The starting design is an 88-residue minibinder that lays its first strand alongside a strand of its target, a PTS EIIA type-2 domain-containing protein from Rossellomorea marisflavi.

Target sequence: MASRESVYSFCADHASNDSSTRHHLLQAFHDREKVGSTQIAEHVVMPHIESDQLDQSQIIVIRPAEPILWEAGIEKIQLVIVLLLKRNESAAIKRELIRFTRTLADEDHLNELIETEEEEAFKNKIIPNREESQ

Starting binder: SKRPLLVRIFRYFPDGKVSLKIIGELDGKREAVEVSKLDDRRLRVILEREDASGRTVREYTVRKEDSERFRREQGLHPVFSGAFPFQQ

Backbone model:
Amino acid sequence: MASRESVYSFCADHASNDSSTRHHLLQAFHDREKVGSTQIAEHVVMPHIESDQLDQSQIIVIRPAEPILWEAGIEKIQLVIVLLLKRNESAAIKRELIRFTRTLADEDHLNELIETEEEEAFKNKIIPNREESQ
Amino acid sequence: SKRPLLVRIFRYFPDGKVSLKIIGELDGKREAVEVSKLDDRRLRVILEREDASGRTVREYTVRKEDSERFRREQGLHPVFSGAFPFQQ
Repeated sequence: MASRESVYSFCADHASNDSSTRHHLLQAFHDREKVGSTQIAEHVVMPHIESDQLDQSQIIVIRPAEPILWEAGIEKIQLVIVLLLKRNESAAIKRELIRFTRTLADEDHLNELIETEEEEAFKNKIIPNREESQ
Repeated sequence: SKRPLLVRIFRYFPDGKVSLKIIGELDGKREAVEVSKLDDRRLRVILEREDASGRTVREYTVRKEDSERFRREQGLHPVFSGAFPFQQ
């Protein structure tokens, strides 16, 4: 995942098997960008859209392998948090999405999503084990 | 500095059910684990693995009490353990 467009394509692919719906979702992401910035912190963006073509509401959290050049002036994105809201979603699910987004106001929480636990877990898989190699 | 791509996908269903998929990719190797609740005691687990030699997708029924053993027996990276507590 190297660009904003590749992120949006990934999200559309995981939201629907229908090519018409995927095209609609890509347009919705682009239309959201026209309204204003999706940046919520120096290294974090939170694209969010609502659609009647979604079968489920989703939260997609992406920690990229390399910082993303999102757009001019937003060039070192290390965390992408995508919210897909199904139109007419239940109050209970909407409440869960709101609770989640409120945790994102805490920069220490954002840093946890970017860093330590996930890198450490993956380091253990990468470090050659003398007994299980091959 | 290189590190793995990590993706978490939460899907919210009618009746309050939620599924979690975790995707990890490093050095051209991809693993994905999706866990959802079958009933009070059992989980549906879908494992995807992809590398230069090919892609596999396997589905399992796993008892909640066996989750940690299952993860270890399948050789799943510890990052995927977070997918298993994800039951109602």

Backbone hydrogen bonds join binder L6, R8, F10 and Y12 to target R63, V61, I59 and S57, respectively. Between them, binder V7 rests against target F10 and I62, and binder I9 against target H14 and I60. All structures and binding effects here come from computation rather than experiment. Each trial alters the current lead, the best design so far.

Trial 1 combines L5->G, Y12->Q and E31->D, and predicted affinity decreases sharply. The variant cannot be placed reliably. Previously, L5 touched target M1 and Y12 lay against target I59, I93 and L97, while E31 had no steady partner. Lost nonpolar surface is a plausible cause.

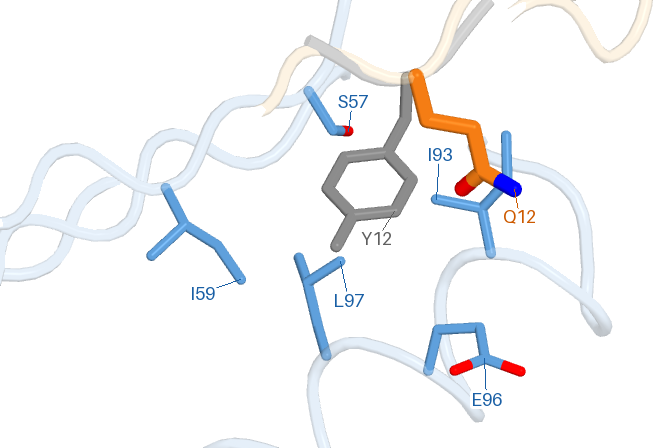
Y12->Q laid onto the earlier pose near target I59, I93 and L97, with the old side chain gray, the new one orange and target residues blue. Only one of the repeated predictions is pictured each time, with dashes for its possible hydrogen bonds; the text counts only contacts that most of the models share.

With R11->A, F13->L and H77->Y in trial 2, predicted affinity decreases. Alanine gives up arginine's hydrogen bonds to target Q58 and the target H14 backbone, L13 only grazes target Q56, and the binder shifts. Position 77 has no steady contact either way, making the strand replacements the likelier causes.

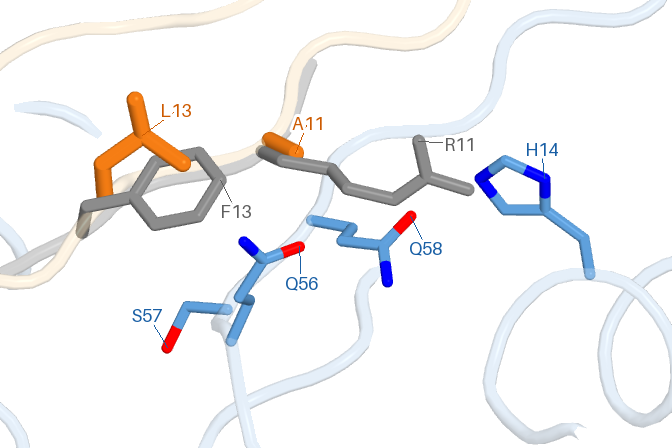
R11->A and F13->L beside target H14, Q56, S57 and Q58.

Trial 3 makes V7->I, F10->P and F13->R, bringing a large decrease in predicted affinity. No dependable binding arrangement emerges. Binder F10 had paired with the backbone of target I59, and proline, which lacks an amide hydrogen, probably disrupts that pairing, though the other replacements may contribute.

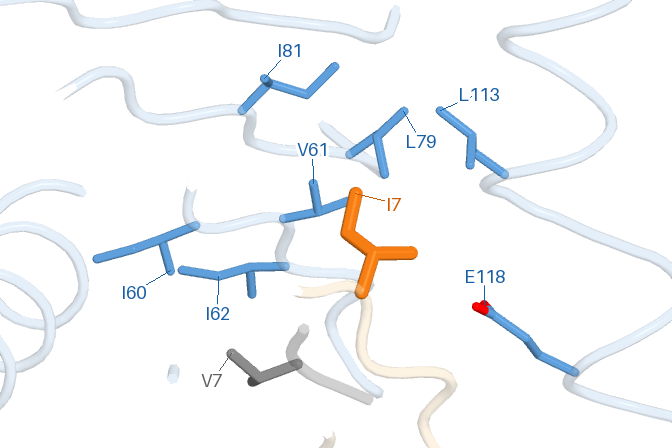
V7->I laid onto the earlier pose near target I60, V61 and I62.

In trial 4, V7->H, R11->E and L26->M decrease predicted affinity steeply. The binder sits differently: position 7 leaves the hydrophobic target residues F10 and I62 for target M1, P64 and A65, while E11 bonds to target H14 but loses target Q58. Position 26 makes no steady contact.

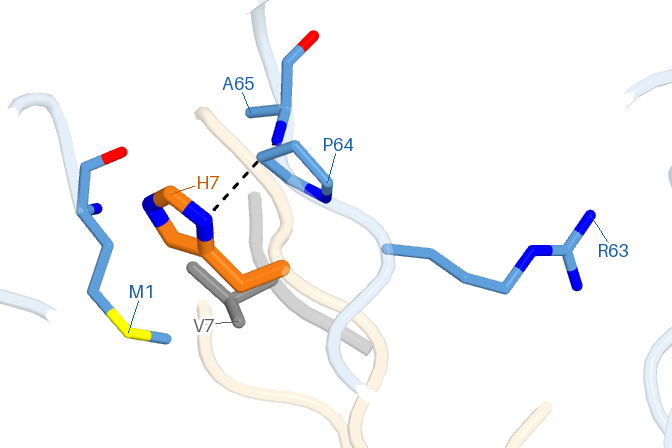
V7->H near target M1, P64 and A65, with the old binder laid onto the new pose.

Trial 5 introduces R8->H, Y12->R and I23->W, and predicted affinity holds about level. Positions 8 and 12 keep their backbone bonds. H8 reaches target E119 and F122, R12 trades target I59 and L97 for a salt bridge with target E96, and W23 loses target H14. Gains and losses may cancel.

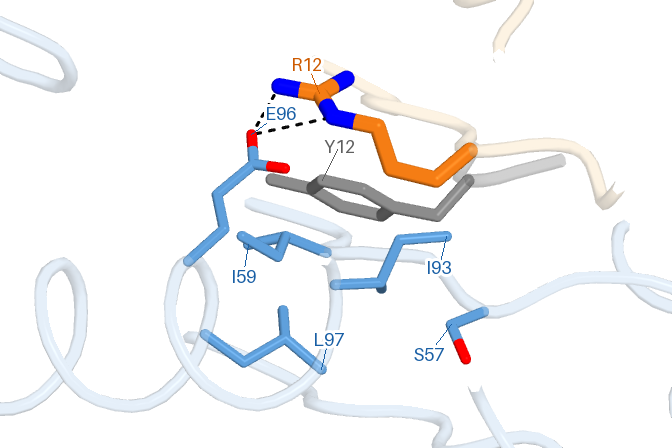
Y12->R among target S57, I59, I93, E96 and L97.

Made alone in trial 6, Y12->Q decreases predicted affinity. The binder adopts another placement, with Q12 beside target M1, P64 and A65. Glutamine seems a poor anchor for the original site, offering neither tyrosine's broad nonpolar face nor arginine's charge.

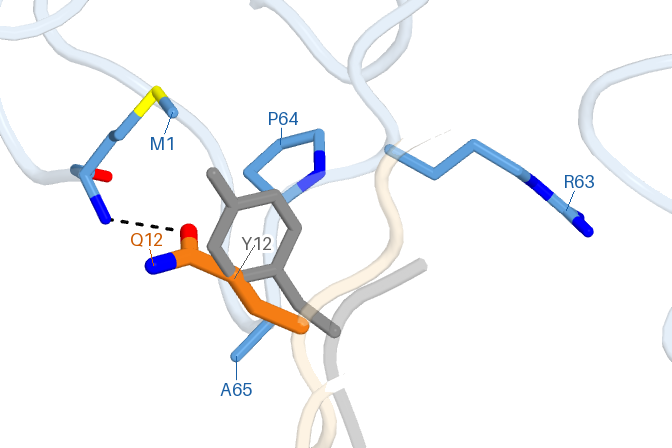
Y12->Q near target M1, R63, P64 and A65, with the old binder laid onto the new pose.

Trial 7 combines R8->F, Y12->L and V79->L, and predicted affinity increases. F8 keeps the backbone bond to target V61 and adds side-chain contact with target V61, F122, K123 and I126, a largely nonpolar patch that should suit an aromatic ring. L12 still meets target I93 and L97, and L79, on the binder's second helix, reaches target E119 and K123. The binder shifts, bringing its F10 against target F100 and I126. This trial cannot divide the credit, and all three replacements enter the current lead.

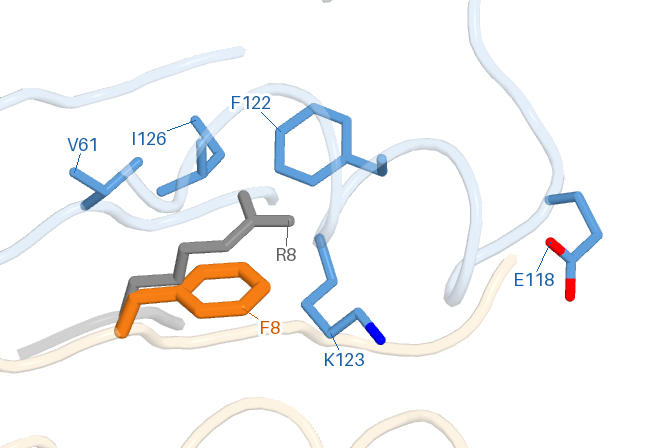
R8->F beside target V61, F122, K123 and I126.

The reversal L79->V in trial 8 leaves predicted affinity essentially unchanged. Valine now touches target E119 and K123 just as leucine does, so the larger side chain appears unnecessary. The current lead keeps L79.

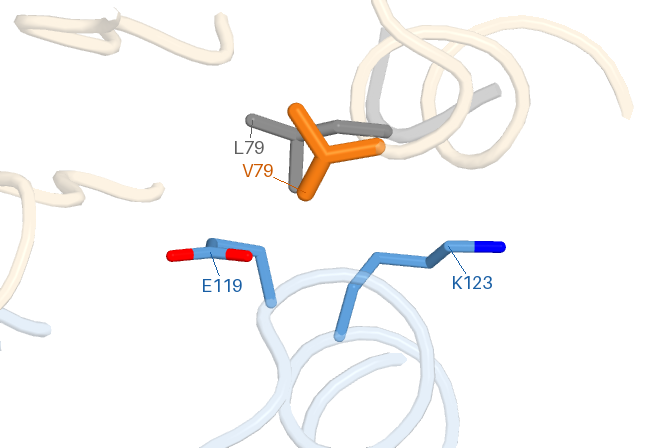
L79->V beside target E119 and K123.

When trial 9 applies V7->S, F8->H and I23->Y, predicted affinity decreases. H8 forms a hydrogen bond to target E119 but no longer nestles against target V61 and I126. S7 puts a polar group by target F10 and I62, and position 23 moves from target H14 to target F10. New hydrogen bonds apparently fail to repay the lost hydrophobic contact.

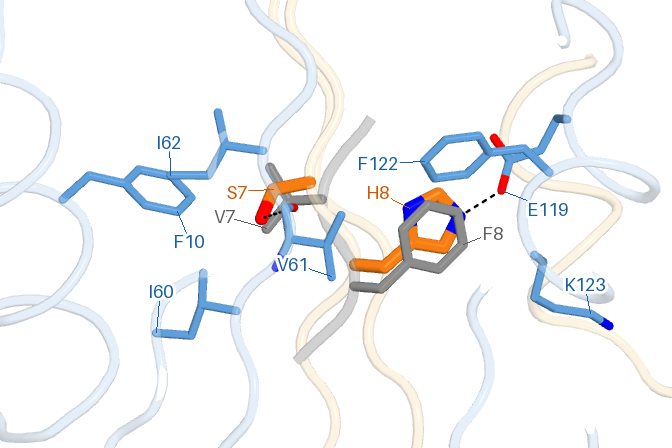
F8->H and V7->S with target F10, V61, I62, E119 and F122.

Trial 10 makes only V7->Y, and predicted affinity decreases. Tyrosine retains target F10 and I62 and adds target M1, but binder P4 loses its backbone bond to target R63, and binder L6 parts from target F122. The bulky ring may unseat its neighbors.

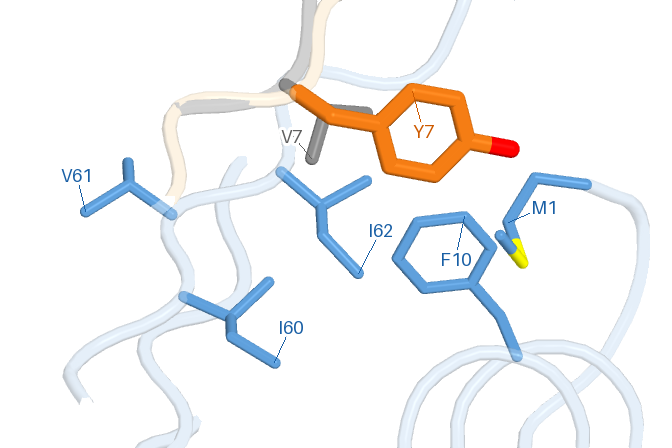
V7->Y near target M1, F10 and I62.

After L12->Y, R58->E and L79->V in trial 11, predicted affinity is about the same. Tyrosine covers target I93 and L97 as leucine does, adding target I59, and position 58 has no steady contact. The current lead stays. Because this variant undoes two of trial 7's replacements at no clear cost, F8 is the likely source of that gain.

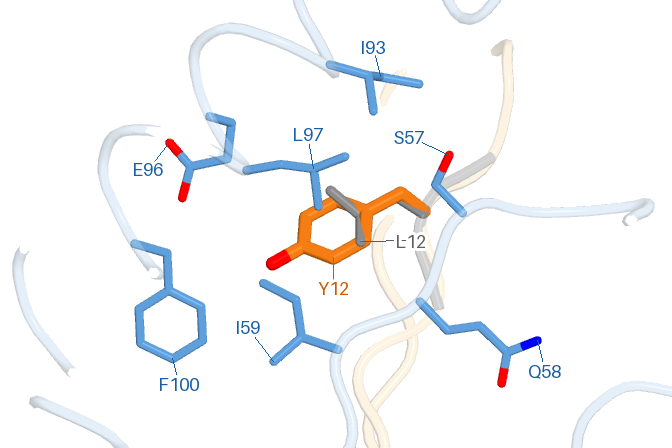
L12->Y among target I59, I93, L97 and F100.

Trial 12 brings P4->D, F8->I and R11->L, with a decrease in predicted affinity. D4 places a negative charge near target E119, I8 loses side-chain contact with target V61, and L11 cannot make arginine's hydrogen bonds to target H14 and Q58. Any of these could be responsible.

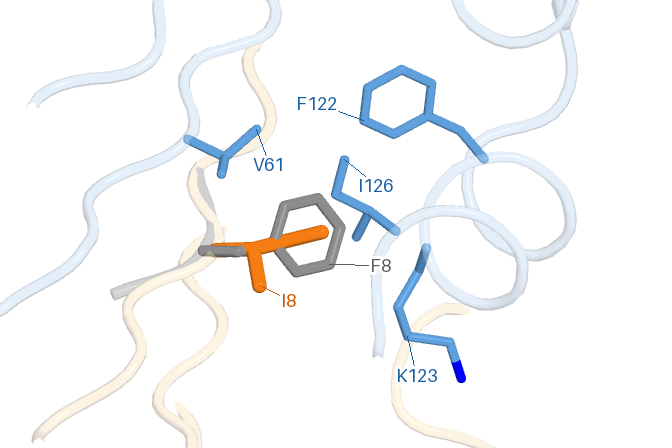
F8->I beside target V61, F122, K123 and I126.

Together, P14->A, L26->V and L79->V leave predicted affinity roughly steady in trial 13. Loop position 14 only brushes the target before and after, V26 loses target E119, and V79 keeps that residue but loses target K123. These contacts look peripheral, and none of the replacements is kept.

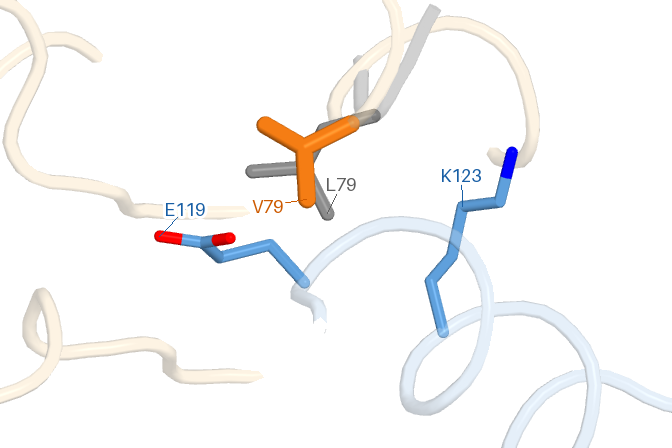
L79->V with target E119 and K123.

In trial 14, the single replacement L5->Y decreases predicted affinity. From the loop before the first strand, tyrosine keeps target M1 and adds target P64 and A65. Elsewhere, binder I23, P78 and F86 lose target H14, E120 and I127, respectively, so accommodating the ring may disturb the wider fit.

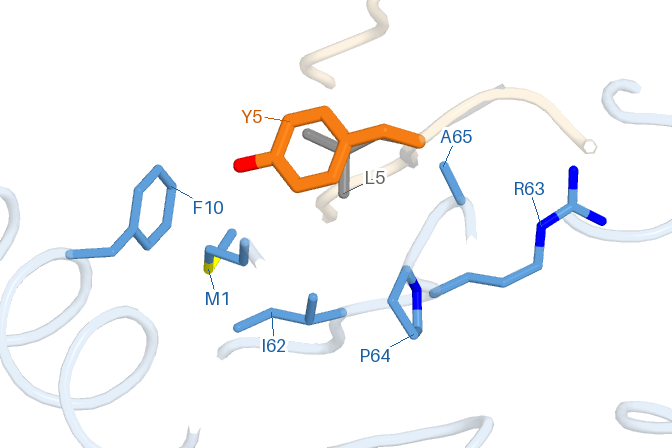
L5->Y near target M1, P64 and A65.

Trial 15 makes Q88->K, and predicted affinity scarcely moves. The binder's terminal residue loses its contact with target R130, which seems to matter little. The current lead retains Q88.

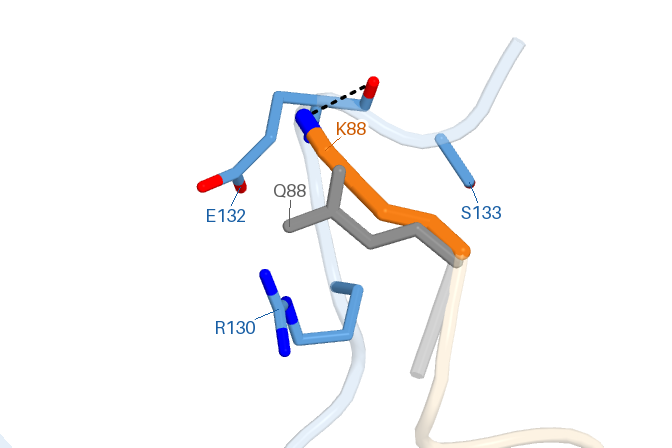
Q88->K near target R130, E132 and S133.

With P85->E in trial 16, predicted affinity increases. Proline, in the binder's second helix, had no steady partner, whereas glutamate forms a salt bridge with target K123. Binder S81 also gains a hydrogen bond to that lysine, but the same bond appeared without benefit in trials 8, 11 and 13. The charge pair is thus the likelier explanation, perhaps helped by removing proline from a helix. E85 joins the current lead.

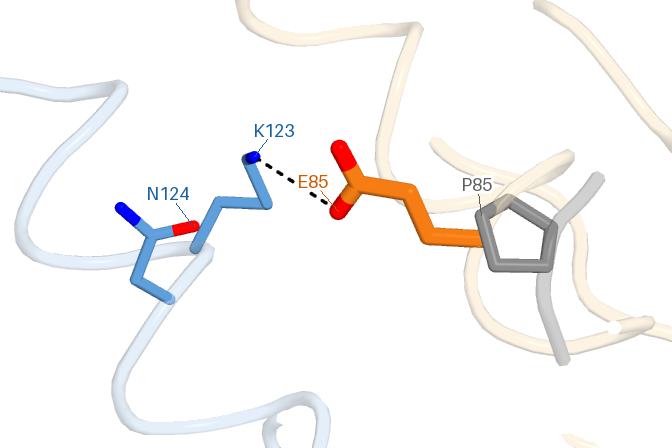
P85->E beside target K123 and N124.

Trial 17 changes the next residue, F86->D, and predicted affinity decreases. The ring had leaned on target I127, which aspartate hardly reaches, and binder H77 loses its hydrogen bond to target E119. An acid presumably fits poorly where the partner is nonpolar.

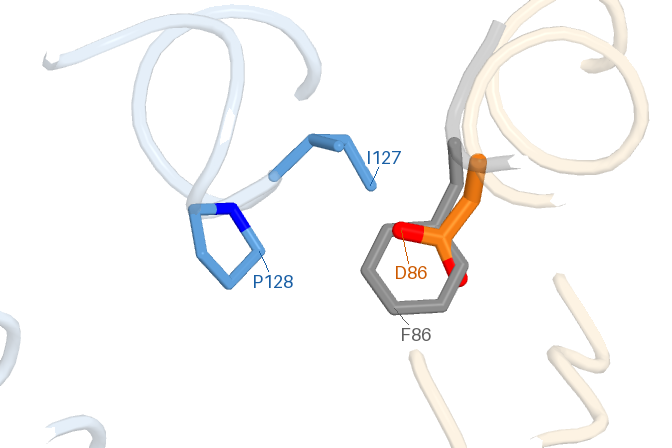
F86->D beside target I127 and P128.

The best design overall comes from trial 16. It carries R8->F, Y12->L, V79->L and P85->E, with a confidently modelled interface and a large increase in predicted affinity over the start.

Final binder: SKRPLLVFIFRLFPDGKVSLKIIGELDGKREAVEVSKLDDRRLRVILEREDASGRTVREYTVRKEDSERFRREQGLHPLFSGAFEFQQ

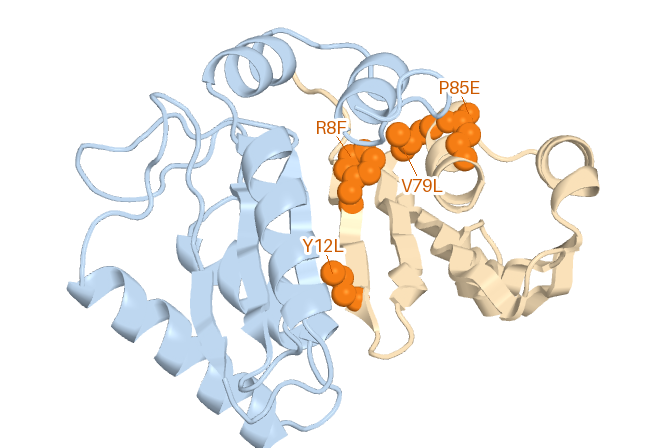
The whole final complex, with the target pale blue, the binder pale orange and side chains that differ from the start as orange spheres.

For this target, the predictions favor a binder strand whose positions 6, 8, 10 and 12 pair with the target backbone from R63 to S57. They favor phenylalanine at binder position 8, against target V61, F122 and I126, and a compact hydrophobic residue such as valine at 7. Position 12 accepts leucine or tyrosine against target I93 and L97, and possibly arginine reaching target E96. Binder F10 and R11 look worth keeping, although both were replaced only alongside other residues. On the binder's second helix, the preference is for glutamate at 85, facing target K123, and phenylalanine at 86, against target I127, while 79 takes valine or leucine.

The predictions disfavor tyrosine at binder positions 5 and 7, glutamine at 12 and aspartate at 86. Less directly, they also argue against proline within the pairing strand, polar residues at 7 and an acid at 4, next to target E119.